Designing a nanobody against a DUF2147 protein

The target is a DUF2147 domain-containing protein from Flavobacteriaceae: MKYISLLVLFFMSGLSYGQGIIGQWETYDDETNQKKALIEIYQTNDSFYAKIVESYVKGTSGICEKCEGAKKDQPIAGLVIIEDLKEDDDEFNGGTILDPENGKTYKCYLQLLETNKLKVRGYLGFSLLGRTQYWRRKE

The starting nanobody, numbered sequentially along its chain, is: EVQLVESGGGLVQAGGSLRLSCVASGITNFRGIKAWYRQPPGNERDWVATIRKDGTGYADSVKGRFTVSRDNAKNTLYLQMNSLEPEDTATYYCWDENRDIWGQGTLVTVSS

A model of the two together, with the target as the first chain:
């Protein structure tokens, strides 16, 4: 038997390894608050990365025209935009974020504010010029 | 609740020095990005200095005269201000960028 075993499996699968920042997140335009993209955050070894799964921004070429190097003219869908974050206490830092609209790379940290709310901070230099976004977990 | 309290401001003659402190309470660690800003009378708040895990940085107007540091065991951010000029007159604010919390400020007045 039985129902207890089934309940335990269901409850444990809800708890096991889907936590933290890993998973799919929806981003929003700072001005219009419209959904801009679906992002997947994933881990390779002890580093965290993010790629664009799907972009909802209309009227674009669908490629990163302003990116440099290996990312120039690559499709926006599948583009890795966050690289090399490490977990560091209550944040994920030490990495970078690419803005595909301008092709620039910024220093980046992430902070999970709530289970389904992620602070994403991109900044330049020590003057901390940059922007903050809040992503929402899909589902 | 997390609070930041600045202290150490006051009246000082040009060429003098002051050390500002910003003590954080209600936290378990004093990590992440911390910064000093200042607001001269009748003006906007300007960036002064930042401390991060990977180093420090300064506005051009204060480079070589001001030093930012911190003591994580005391949850305290410091700003050592040397060779003060009348143009340094302002209310100085500490910012916990990581938590997006500001202190209430401490007034520095530099007289000639």
């Amino acid at each position: 038997m039985k129902y207890i075993s089934l309940l335990v499996l269901f409850f444990m699968s809800g708890l096991s390894y889907g936590q933290g920042i890993i998973g799919q997140w929806e981003t929003y335009d700072d001005e219009t608050n419209q959904k801009k993209a679906l992002i997947e955050i994933y881990q390779t070894n002890d580093s965290f990365y993010a790629k664009i799964v799907e972009s909802y921004v209309k009227g674009t070429s669908g490629i990163c025209e302003k990116c440099e190097g290996a990312k120039k003219d690559q499709p926006i869908a599948g583009l890795v935009i966050i690289e090399d974050l490490k977990e560091d206490d209550d944040e994920f830092n030490g990495g970078t974020i690419l803005d595909p609209e301008n092709g620039k790379t910024y220093k980046c940290y992430l902070q999970l504010l709530e289970t389904n709310k992620l602070k994403v901070r991109g900044y330049l230099g020590f003057s901390l010029l940059g922007r903050t976004q809040y992503w929402r977990r899909k589902e | 609740e997390v609070q930041l309290v600045e202290s150490g401001g006051g009246l000082v003659q040009a060429g003098g020095s002051l050390r500002l402190s910003c003590v954080a309470s209600g936290i378990t660690n004093f990590r992440g990005i911390k910064a000093w800003y200042r607001q001269p009378p009748g003006n906007e708040r300007d960036w002064v200095a930042t401390i991060r895990k990977d180093g420090t940085g300064y506005a051009d107007s204060v480079k070589g005269r001001f030093t930012v540091s911190r003591d994580n065991a005391k949850n305290t951010l410091y700003l050592q201000m040397n060779s003060l000029e009348p143009e340094d007159t302002a209310t100085y604010y500490c910012w916990d960028e990581n938590r997006d919390i500001w202190g209430q400020g401490t007034l520095v007045t530099v007289s000639s």

All structures and binding effects here are computed, and only experiments could confirm them.

What does T50F+N98Y do to the starting design, our first reference? It makes a far poorer predicted binder. Originally, binder Thr50 hydrogen-bonds to the backbone of target Phe126, and binder Asn98 to target Glu91. The variant cannot be placed reliably, so crowding by the new rings is only a possibility.

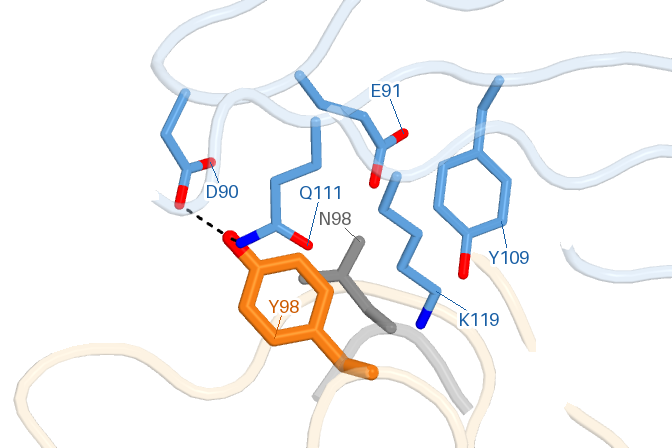
N98Y near target Glu91 and Tyr109, with the old side chain gray, the new one orange and target residues blue. The close-ups each come from a single predicted structure, whose polar contacts are dashed; some don't hold up in repeat predictions, and the text doesn't count them.

How does R52T+E97L fare? Computed binding drops sharply. In the reference, binder Arg52 lies against target Lys107, Tyr123 and Phe126, while binder Glu97 bonds to target Tyr109 and Arg121. No dependable pose emerges, but leucine could not keep the glutamate's polar bonds.

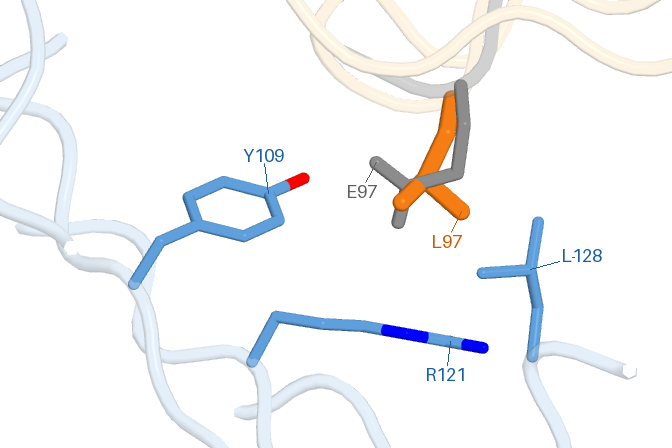
E97L beside target Tyr109, Arg121 and Leu128.

What about I33L+K53T+N98Y? The modelled interaction gets much weaker, with no settled pose. This trial reshapes binder Ile33, which rests on target Tyr109, Tyr123 and Leu128, removes binder Lys53's salt bridge to target Asp88, and again replaces binder Asn98. Any of these could matter.

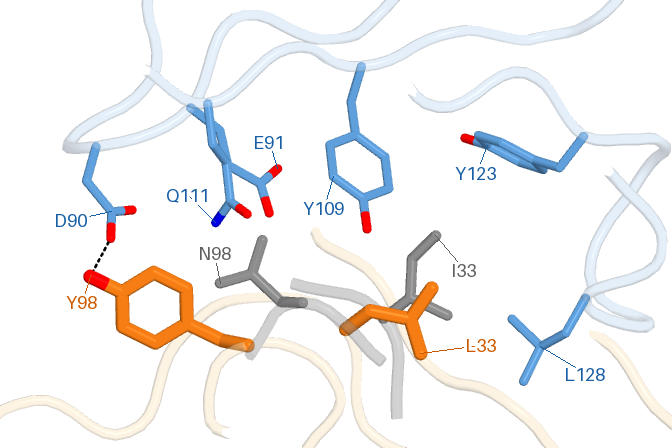
N98Y and I33L with target Glu91, Tyr109, Tyr123 and Leu128.

Does R31F+D54G+N98F help? No, it is predicted to bind far more weakly, and its placement is uncertain. Binder Arg31 and Asp54 normally pair with target Asp88 and Lys107, respectively, and uncharged replacements cannot supply those salt bridges.

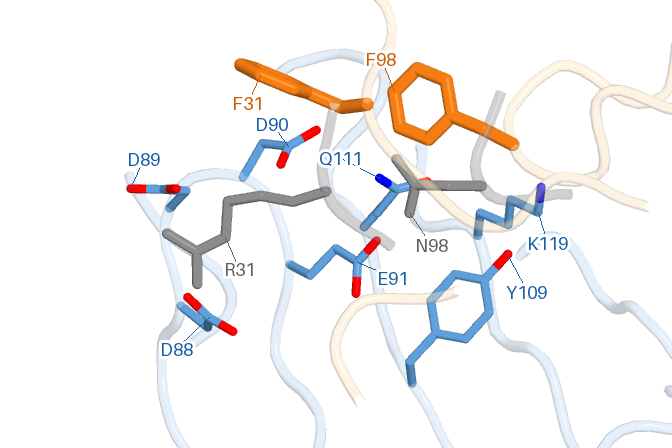
N98F and R31F near target Asp88, Asp89 and Glu91.

What happens with N29H+N98R? The modelled interface improves, and this becomes the reference. Binder position 29 shifts its hydrogen bond from target Asp89 to Asp90. Binder Arg98 forms salt bridges with target Asp90 and Glu91, where asparagine offered a hydrogen bond to Glu91. Positive charge plausibly suits this acidic patch, though the two substitutions are not tested separately.

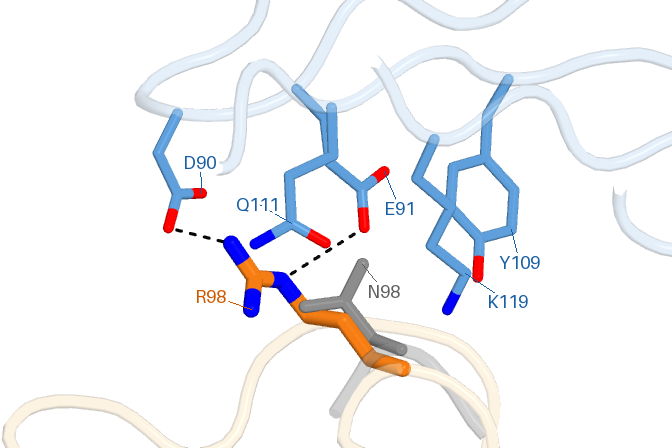
N98R beside target Asp90 and Glu91.

Does R52T+T56S change anything? Computed binding stays about level, so the reference stands. Binder Thr52 still touches target Phe126 and avoids arginine's like charge beside target Lys107, but gives up target Tyr123 and Gly125. Binder Lys53 gains a hydrogen bond to target Asn93, and these effects may cancel. Binder position 56 only grazes the target either way.

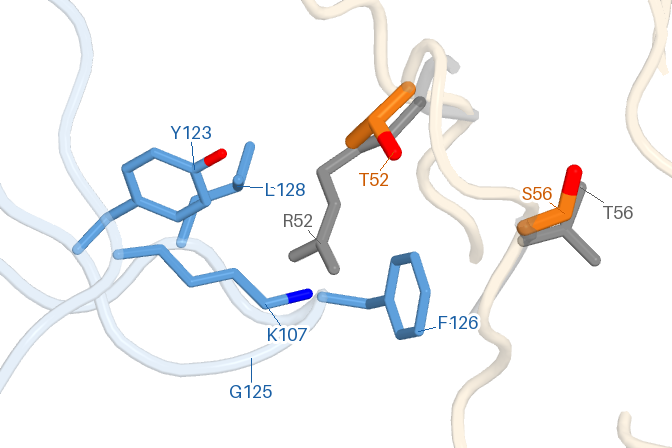
R52T and T56S with target Lys107, Tyr123 and Phe126.

And R52T+W95L? This is a better predicted binder, and both substitutions carry forward. Binder Thr52 and Lys53 behave as in the previous trial, while binder Leu95 loses tryptophan's contact with target Leu128. Comparing the trials suggests that Leu95 helps, but the contacts do not explain why.

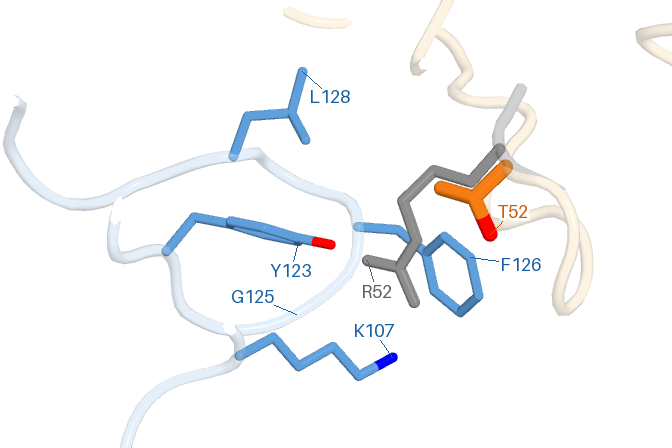
R52T beside target Lys107, Gly125 and Phe126.

Where does H29N+R98D lead? Computed binding goes down. Binder Asn29 keeps a hydrogen bond to target Asp90 and adds neighbouring contacts. Binder Asp98, however, exchanges arginine's salt bridges for a negative charge beside target Glu91. That reversal probably outweighs the bonds gained elsewhere.

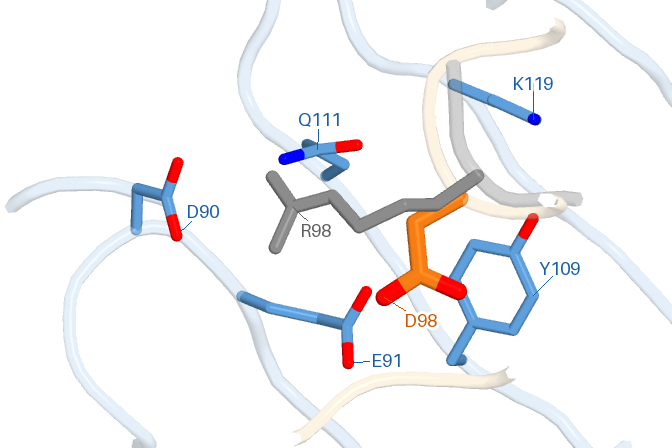
R98D near target Asp90 and Glu91.

What is the effect of G32Y+T52N? The modelled interface deteriorates greatly. Binder Tyr32 reaches target Asp90, where glycine had no steady partner, and binder Asn52 still meets target Phe126. But binder His29 loses its bond to that aspartate, and binder Ile33 loses target Tyr123 and Leu128, suggesting that the added ring disturbs the loop.

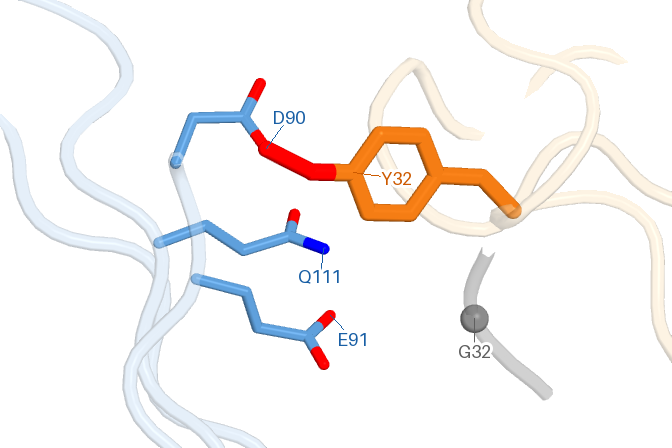
G32Y with target Asp90, Glu91 and Gln111.

Is R31I+T50F an improvement? No, it is a much poorer predicted binder, without a trustworthy pose. Isoleucine cannot keep binder Arg31's salt bridge, now with target Asp89, and phenylalanine may be too large for binder Thr50's place against target Phe126 and Leu128.

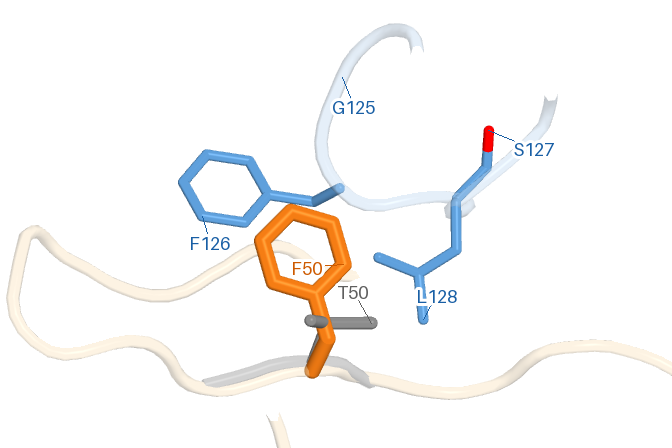
T50F laid onto the earlier design's pose, near target Phe126 and Leu128.

How about I33Q+G57T? The modelled interaction weakens greatly, leaving the binding geometry unclear. Glutamine puts a polar group where binder Ile33 meets the target's hydrophobic patch, a plausible cost. Binder Gly57 only brushes target Phe126, but a branched residue there could strain the backbone.

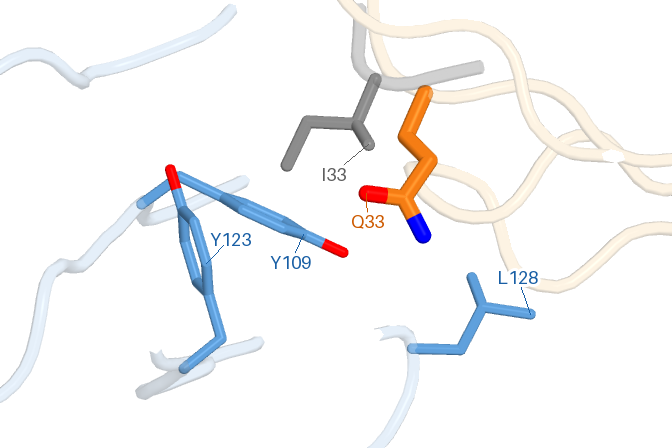
I33Q among target Tyr109, Tyr123 and Leu128.

What comes of R31K+T50S+T56S? It is predicted to bind more tightly and becomes the reference. Binder Lys31 pairs with both target Asp88 and Asp89, where arginine held only Asp89. Binder Ser50 keeps the hydrogen bond to target Phe126's backbone but no longer presses against that residue, which binder Asp54 now touches. Binder Ser56 remains peripheral. Better charge pairing or a roomier fit could each contribute.

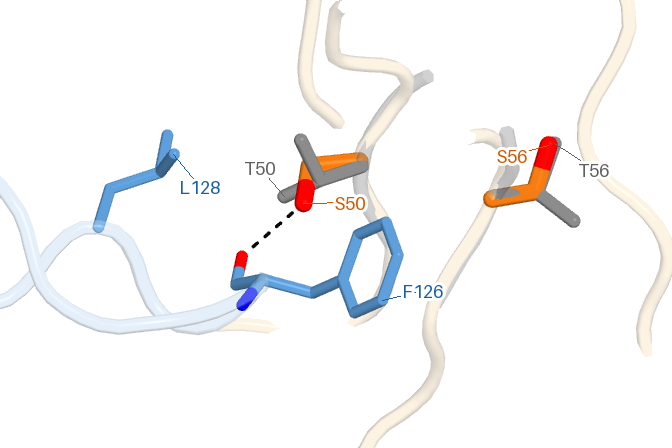
T50S and T56S beside target Phe126 and Leu128.

How does K31R+E97L+R98N compare? Computed binding falls steeply. Binder Arg31 retains target Asp89 but misses Asp88. Binder Leu97 touches target Arg121 and Leu128 but lacks glutamate's salt bridge, and binder Asn98 trades arginine's salt bridges for a hydrogen bond to target Glu91. The combined loss of charge pairs is the likely cause.

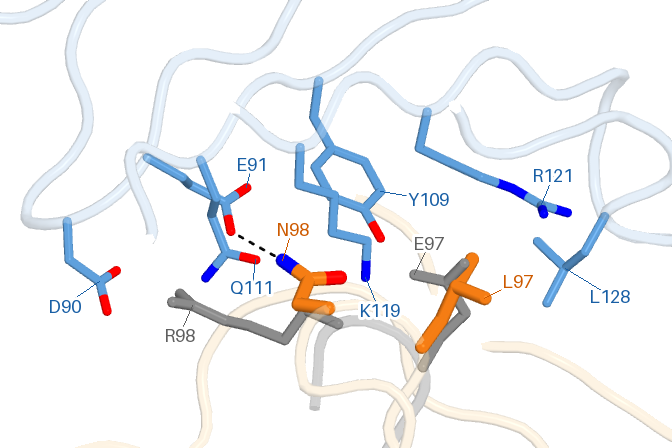
R98N and E97L with target Glu91, Tyr109 and Arg121.

What does S50T+T52P do? The modelled interface deteriorates sharply. Both new residues contact target Phe126, yet binder Asp54 loses target Lys107 and Phe126, and binder Lys53 leaves target Asn93. Proline's rigidity or threonine's extra methyl group may shift this loop.

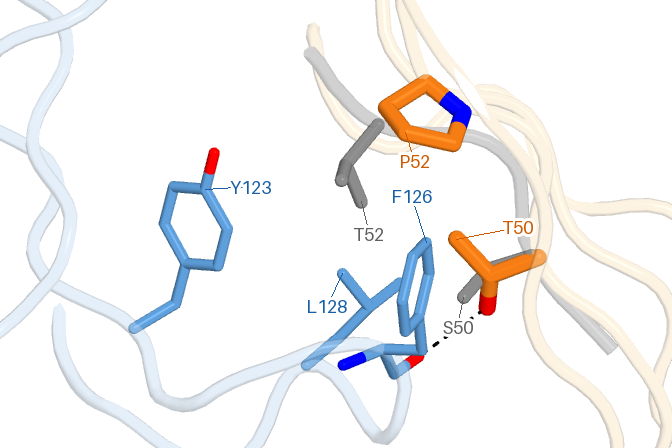
S50T and T52P near target Tyr123, Phe126 and Leu128.

Does K31R+S56T+R98N make a difference? Yes, it is predicted to bind far more weakly. Binder Arg31 keeps both target Asp88 and Asp89 this time, and binder Thr56 stays marginal. Suspicion therefore falls on binder Asn98, which lacks the salt bridges to target Asp90 and Glu91, although it and binder Glu97 gain other bonds.

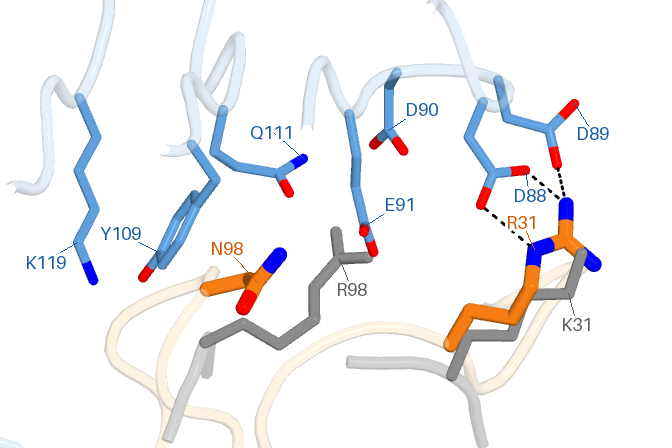
R98N and K31R with target Asp88, Asp89, Asp90 and Glu91.

What follows from S50G+D54G? The modelled interaction gets much weaker, and no reliable pose is found. The glycines remove binder Ser50's hydroxyl beside target Phe126 and binder Asp54's charge beside target Lys107. They may also loosen the loop.

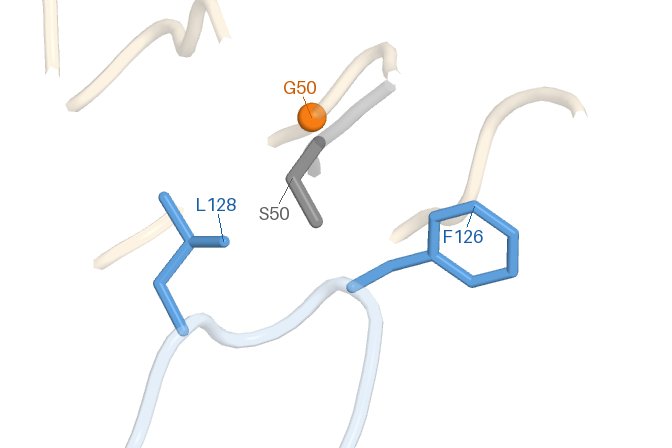
S50G beside target Phe126 and Leu128.

And S50G+K53L+D54L? It is a far poorer predicted binder, again with uncertain placement. Besides losing the serine, the binder gives up its Lys53 and Asp54 salt bridges to target Asp88 and Lys107. Leucines presumably make poor partners for these charged residues.

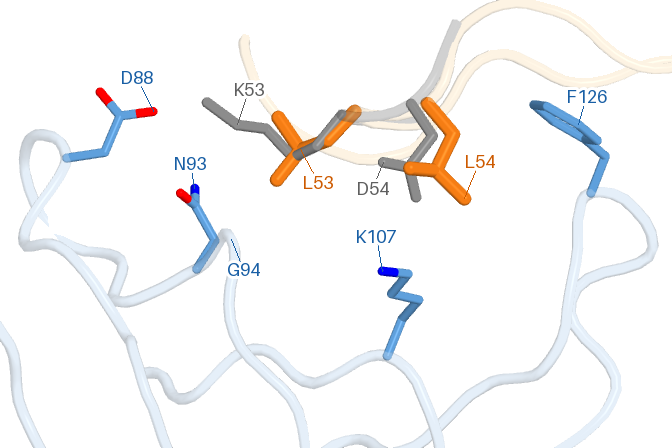
D54L and K53L near target Asp88, Asn93 and Lys107.

How does I33L+S50T turn out? Computed binding goes down a long way. Binder Leu33 keeps target Tyr109 and Tyr123 but loses Leu128. Binder Thr50 leans on target Phe126 again, while binder Asp54 loses target Lys107 and Phe126. The same loss accompanies S50T+T52P, which hints that threonine displaces Asp54 in this background.

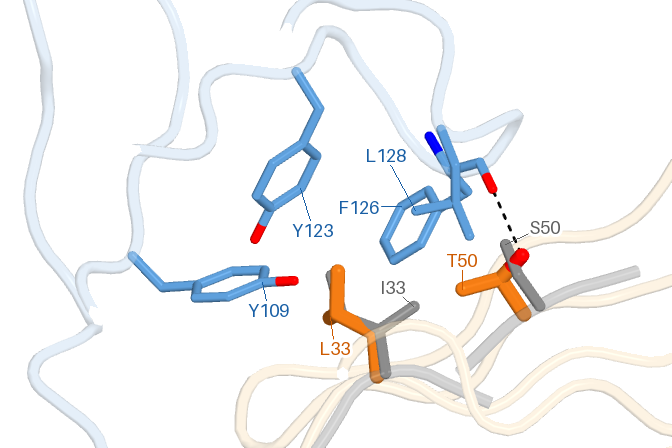
I33L and S50T with target Tyr109, Tyr123, Phe126 and Leu128.

The best design overall carries N29H+R31K+T50S+R52T+T56S+W95L+N98R. It is a far better predicted binder than the start, with a moderately confident modelled interface: EVQLVESGGGLVQAGGSLRLSCVASGITHFKGIKAWYRQPPGNERDWVASITKDGSGYADSVKGRFTVSRDNAKNTLYLQMNSLEPEDTATYYCLDERRDIWGQGTLVTVSS

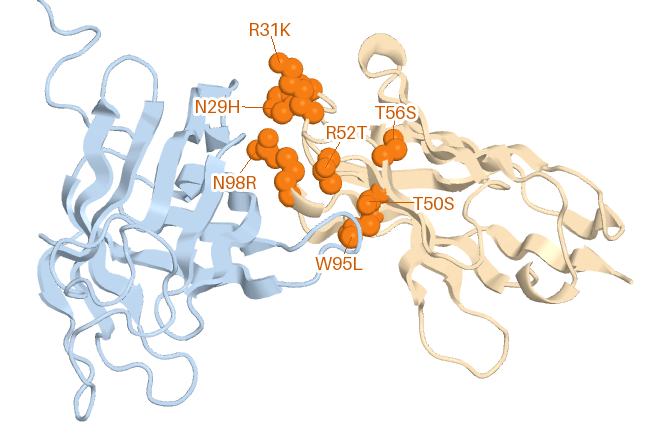
The final complex, with the target pale blue, the binder pale orange and side chains that differ from the start as orange spheres.

The predictions favor a binder that matches this target's charges. The target's acidic stretch from Asp88 to Glu91 takes positive side chains at binder positions 31, 53 and 98, plus a hydrogen bond from His29. Target Lys107 and Arg121 take the binder's acidic Asp54 and Glu97, respectively.

On the hydrophobic surface, the predictions favor a close fit: binder Ile33 against target Tyr109, Tyr123 and Leu128, and binder Trp47 with the small Ser50 and Thr52 around target Phe126. They disfavor bulky rings at binder positions 32, 50 and 98, a negative charge at 98, reshaping Ile33, and exchanging salt bridges for hydrophobic residues or glycine. Because every trial combines substitutions, these preferences for individual positions remain inferences.